# A minibinder for an AraC-like DNA-binding protein from Actinomycetes

Target sequence: MSTIQVHLPSPTVQQVAGALGGREPDFEALSAVLRGGDPVVEQLLRSLPGAGGVSDLYAESAAAFLATHLLTLGRNERLPGPEHAAVRAGVAIMRERLAEPLTLATIAAEVHLSVYHFVRVFREATGQTPHRYLTRLRIEQAQRLLSTSSLSIEQIARRCGFASPGALSSAFLRQTGVRPSAYRKN

Starting binder, 64 residues: SIRNIAILDLSKLPDLSEEKFREKVRSFFENNGIEVSDDEFDRYVKEFKEAAKRGTVPVFTVFN

Predicted structure:
């Protein structure tokens, strides 16, 4: 078993709790929410240099950030249910694999829900269907490529997971109000 | 990747007897599904006793 411990000074935890509204932290409940990990905690721990490699200010700032992150999770949300975790996982899959021919059946299976159940909980949580959400992400990526590269519309369509340049252009116009070529010109 | 993150607030436990403190640490590991050997357990009890004297909140992470 590989383990890492970070020890937050109690005064730091108390100061952050006061700044966030003064509620008593419930670390047992927060531990239950964090079962299975947290990408912000993991990134922070991987980024910390060894002892003696940082200033006192750096260490204090890292502790304050971690305390703020943890207590914000506890303050702003109840323990997430399995359905809420499935929606977050589904969005992560879309962001990671947007260029692929990604189907609802694949996403739903990976988050351990039926397609019907996934669509329902996704719409309740995000206000959009999974398909519409994925299309939005693809168009956002297309906008970045139009602004930062000289790639053709055909190349951009492939990199963003659209079946054709026509599919990209139609979706882009619907979402942004302009065609991709006009967007790039401005 | 991180398999578990568990948090124990030791700032409220400084007056426990040795026996009760060890029991609290054992329950912390058990309740969070963290398996430790007897040697590891004794080491963590010692570390957590020092942390309790300083009034800290350990954030305990377990990796695959």
């Amino acid at each position: 078993m590989s383990t890492i411990q970070v020890h937050l000074p109690s005064p730091t935890v108390q100061q952050v709790a006061g700044a966030l509204g003064g509620r008593e932290p419930d670390f047992e409940a927060l531990s239950a929410v964090l079962r299975g990990g947290d990408p912000v905690v993991e990134q922070l721990l991987r980024s910390l240099p060894g002892a003696g490699g940082v200033s006192d200010l750096y260490a204090e700032s890292a502790a304050a950030f971690l305390a703020t992150h943890l207590l914000t999770l506890g303050r702003n949300e109840r323990l997430p249910g399995p359905e809420h975790a499935a929606v977050r996982a589904g969005v992560a899959i879309m962001r990671e694999r947007l260029a692929e021919p990604l189907t609802l059946a694949t996403i739903a299976a990976e988050v351990h829900l039926s397609v019907y159940h996934f669509v329902r909980v996704f719409r309740e949580a995000t206000g959009q269907t999974p398909h519409r959400y994925l299309t939005r992400l693809r168009i956002e990526q297309a906008q970045r490529l139009l602004s930062t590269s000289s790639l053709s519309i055909e190349q951009i369509a492939r990199r963003c997971g659209f079946a054709s340049p026509g599919a990209l252009s139609s979706a882009f116009l619907r979402q942004t109000g302009v065609r991709p070529s006009a967007y790039r010109k401005n | 990747s991180i398999r578990n993150i568990a948090i124990l607030d030791l700032s409220k436990l400084p007056d426990l007897s040795e026996e009760k403190f060890r029991e609290k640490v054992r329950s912390f590991f058990e309740n969070n599904g963290i398996e430790v050997s007897d040697d590891e357990f004794d080491r963590y009890v010692k570390e957590f006793k020092e942390a309790a004297k300083r009034g800290t909140v350990p954030v305990f992470t377990v990796f695959n």

The site had two adjoining parts. The target's N-terminal strand, S2 to P9, paired through backbone hydrogen bonds with the binder's second strand. Beside it, the binder's first strand lay against a surface of helices and loops that included target F27, L30, L34 and V41. All structures and outcomes here came from a prediction model rather than measurement, and real binding may differ. Each variant was compared with the template, the best design up to that point.

1. S37T left predicted binding essentially unchanged. Neither serine nor threonine at this binder loop position made a steady contact with the target, so the extra methyl group had little apparent opportunity to matter. The starting design remained the template.

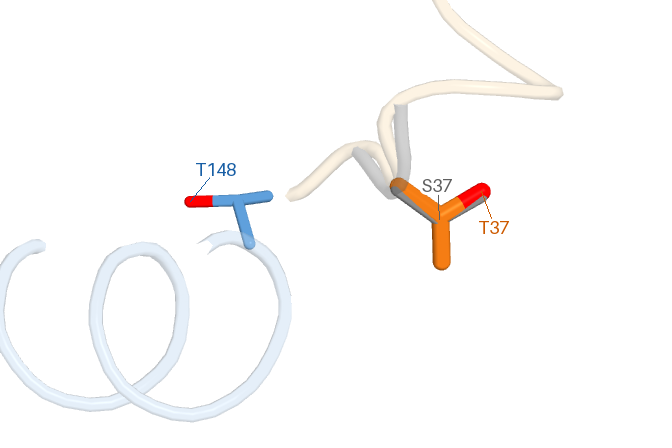
S37T with target T148, showing the old side chain in gray, the new one in orange and the target residue in blue. Throughout, dashed lines are the polar contacts of just the one model drawn; the text goes by what most predictions agree on, which may be fewer bonds.

2. V62H was predicted to impair binding and was dropped. In the binder's second strand, V62 had rested against target M1, whereas the histidine variant could not be placed reliably on the target. A larger, more polar ring may be a poorer partner for methionine than a compact hydrocarbon side chain.

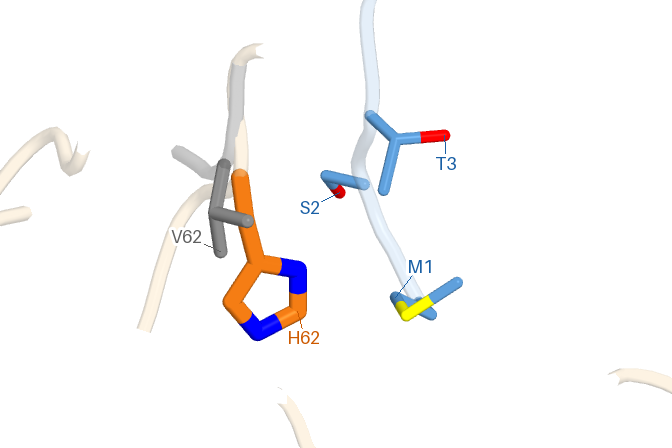
V62H with target M1, S2 and T3.

3. F48L/T61K/F63L made a poorer predicted binder and was set aside. Binder F48, in the second helix, had only grazed target Q5. In the second strand, T61 had paired with target I4 and touched L45, while F63 had paired with target S2 and lain against I4. The variant's pose was uncertain. A charge beside L45 or the loss of either aromatic ring could have been responsible, but their effects could not be separated.

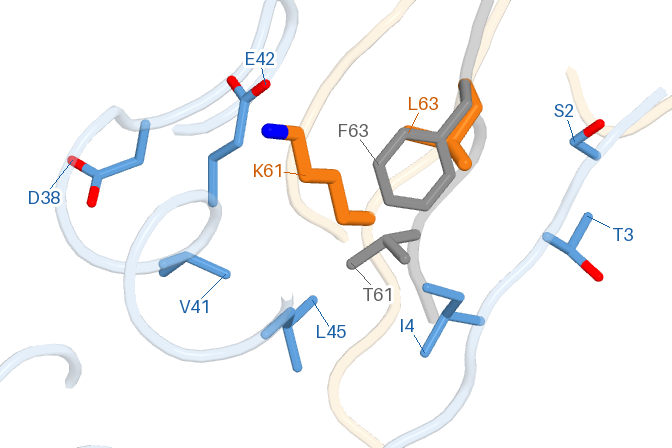
T61K and F63L on the earlier pose, with target residues including S2, I4 and L45.

4. With R3S/D9S/N32V, predicted binding was much weaker, and the template was kept. In the binder's first strand, R3 had formed a backbone hydrogen bond with target G36, and D9 had leaned on target F27. Binder N32, in the first helix, had brushed target S31 and R35. No dependable complex emerged, and these earlier contacts did not reveal which mutation mattered most.

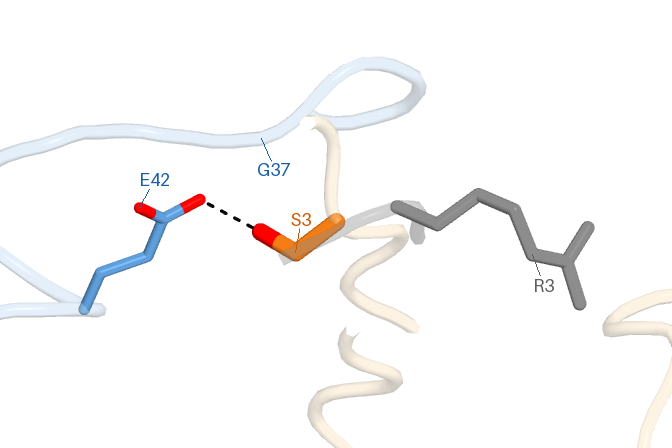
R3S with target G37 and E42.

5. I2V/I5K/R54D was predicted to impair binding severely and was discarded. Binder loop residue I2 had contacted target G37, V41 and E42, while R54, in the second helix, had scarcely reached target H7. First-strand I5 had nestled among target L34, G37, D38 and V41. Putting a charged lysine against that leucine and valine was a plausible cause, although I5K was not tested alone and the new contacts were unresolved.

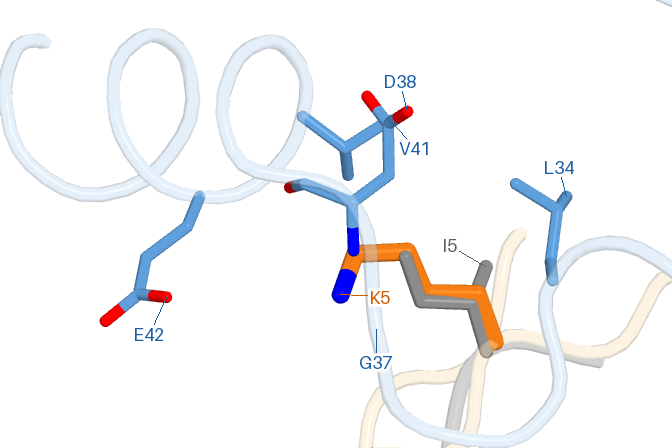
I5K on the earlier pose, with target L34, G37, D38, V41 and E42.

6. V57M weakened predicted binding and was not kept. Binder V57 had joined the second strand to target L8 through its backbone, with its side chain against target V13 and F27. With methionine, the model found no convincing arrangement. Hydrophobicity alone therefore seemed insufficient: valine's short, branched shape may both fit this spot and favor the strand conformation.

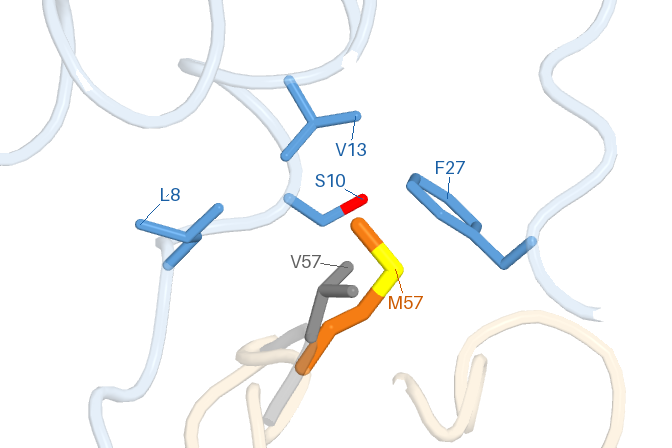
V57M on the earlier pose, with target L8, S10, V13 and F27.

7. D9P/N32F/E35Q was a much poorer predicted binder, leaving the template unchanged. Binder D9 had lain against target F27, while N32 had only skimmed target S31 and R35, and loop residue E35 target M1. The variant had no reliable placement. Proline lacks a backbone NH and may have distorted the first strand, though the bulky phenylalanine or the glutamine could also have contributed.

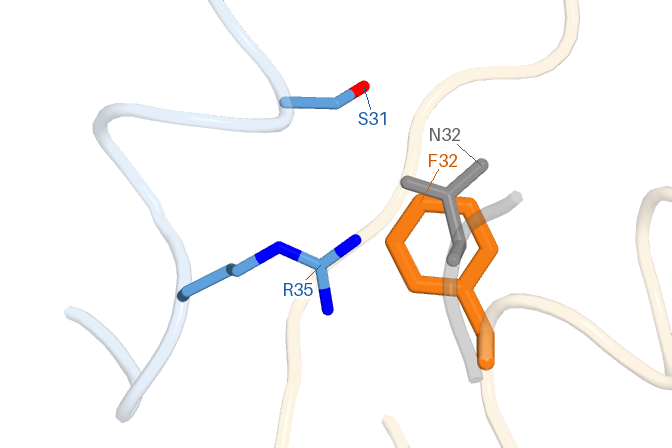
N32F with target S31 and R35.

8. For V57E, predicted binding was far weaker, and valine was retained. No trustworthy pose showed what replaced its contacts with target V13 and F27. Burying a carboxylate between those nonpolar side chains would mean stripping away water without supplying a compensating partner. That cost could explain why glutamate was a larger setback than methionine.

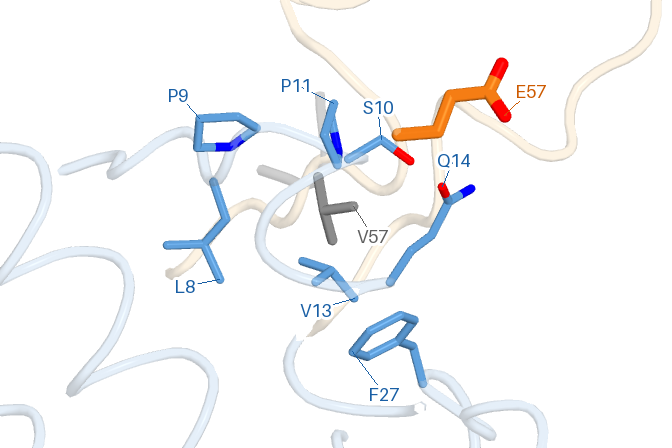
V57E on the earlier pose, with target residues including L8, V13 and F27.

9. N32W was predicted to impair binding and was rejected. The binder's asparagine had sat at the fringe of target S31 and R35, and the tryptophan variant could not be positioned with confidence. This polar edge may accommodate hydrophobic residues poorly, consistent with the variants containing N32V and N32F, although both carried other mutations.

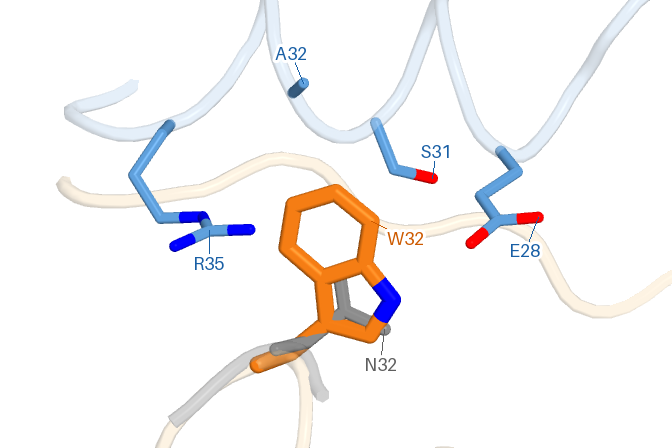
N32W on the earlier pose, with target E28, S31, A32 and R35.

10. T61V was predicted to improve binding, and this variant became the template. Valine preserved the second strand's backbone pairing with target I4 and the contact with target L45. It gave up threonine's hydrogen bond to the I4 backbone but added packing against I4. Replacing a hydroxyl with a methyl keeps the branched shape and probably suited these nonpolar neighbors better. Elsewhere, binder G55 gained a hydrogen bond to target S10, and binder T56 a contact with target L8.

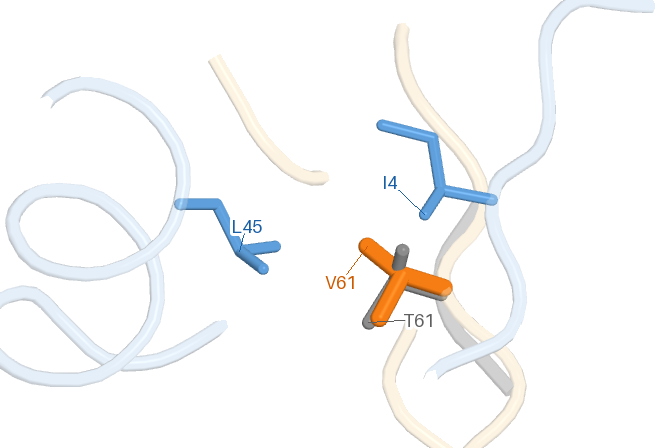
T61V with target I4 and L45.

11. E35P, added to the T61V template, made predicted binding much weaker and was dropped. Proline settled against target M1, which glutamate had hardly reached, and binder R3 and V62 gained contacts with target M1 and T3, respectively. However, binder I34 lost its contact with M1, Y44 its hydrogen bond to target T3, and T56 its contact with target L8. Proline's constrained backbone may have reshaped the loop at a cost the new contacts could not repay.

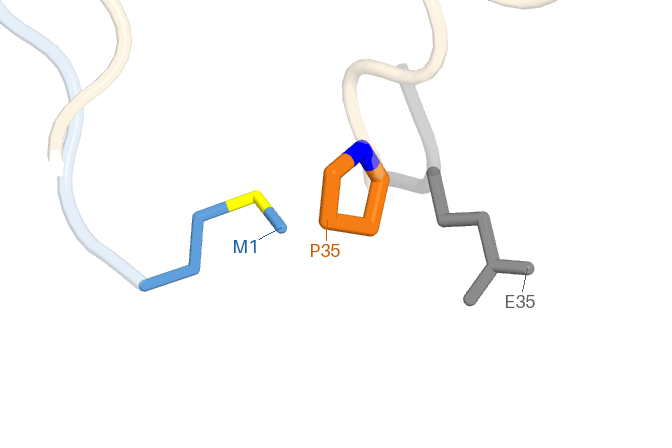
E35P with target M1.

12. Y44F made little difference to predicted binding, so the template kept tyrosine. Removing the hydroxyl from this second-helix residue eliminated its hydrogen bond to target T3, and the ring instead met target M1. Binder V61 also lost its packing against target I4. Either the gain offset the losses, or these interactions contributed little.

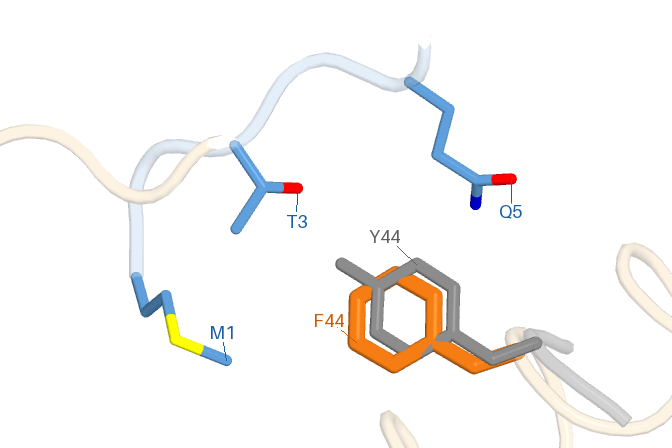
Y44F with target M1, T3 and Q5.

13. With R3K, predicted binding stayed about the same, and the template again stood. Lysine retained both the positive charge and the first strand's hydrogen bond to target G36. Because that bond ran between backbones, it presumably had no particular need for arginine.

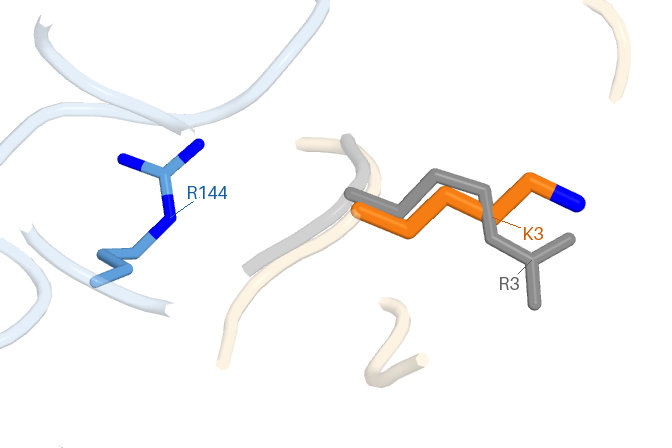
R3K with target R144.

14. I7N gave a far poorer predicted binder and was discarded. First-strand I7 had fitted against target F27, L30 and L70, while its backbone hydrogen-bonded to target S31. The variant's binding arrangement was uncertain. Asparagine is roughly similar in size, but its polar amide probably found no suitable partner in this hydrophobic patch.

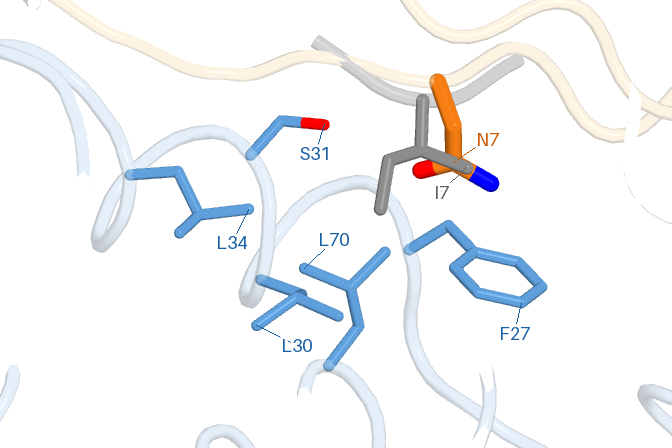
I7N on the earlier pose, with target F27, L30, S31, L34 and L70.

15. R3K/I7V/P58L gave stronger predicted binding, and all three mutations were kept alongside T61V. Binder K3 lost the backbone bond to target G36, retaining only glancing contact there. V7 no longer reached target L70 but maintained the contacts with F27, L30 and S31. In the second strand, L58 lay against target Q5 as well as H7, proline's earlier partner. Binder N32 gained a hydrogen bond to target R35, while F48 and A51 settled against target Q5 and H7, respectively. The G55 and T56 contacts gained with T61V disappeared, as did binder V59's packing on target V6. Leucine may have improved coverage of the target strand, but neither P58L nor I7V was isolated, and R3K alone had been neutral.

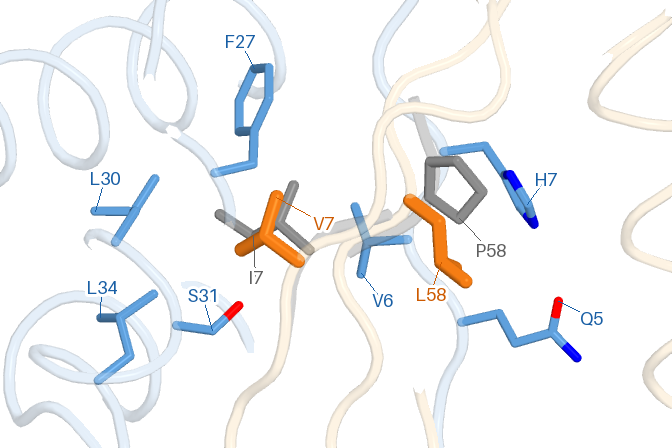
I7V and P58L with target residues including Q5, H7, F27 and L30.

The best design overall carried R3K/I7V/P58L/T61V and was a far better predicted binder than the starting design.

Final sequence: SIKNIAVLDLSKLPDLSEEKFREKVRSFFENNGIEVSDDEFDRYVKEFKEAAKRGTVLVFVVFN

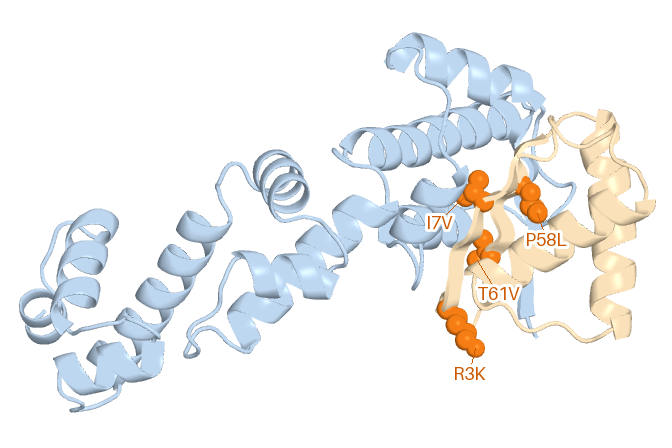
The final complex, with the target in pale blue, the binder in pale orange and the R3K/I7V/P58L/T61V side chains as orange spheres.

For this target, the predictions favored a binder strand whose residues 57, 59, 61 and 63 paired with the backbone of target L8, V6, I4 and S2. Compact, branched, nonpolar valine was preferred at 57, beside target V13 and F27, and at 61, near target L45. On the strand's other face, binder L58, F60 and V62 covered target H7, Q5, T3 and M1. The first strand supplied aliphatic side chains at 5, against target L34 and V41, and at 7, against target F27 and L30, where isoleucine or, in combination, valine served. Polar N32 suited the edge beside target R35.

The predictions argued against glutamate or methionine at binder position 57, asparagine at 7, histidine at 62, tryptophan at 32 and proline at 35. Lysine at 5 or 61 and proline at 9 were also suspect, though seen only alongside other mutations. Conservative changes at 3, 37 and 44 were tolerated but offered no predicted gain on their own.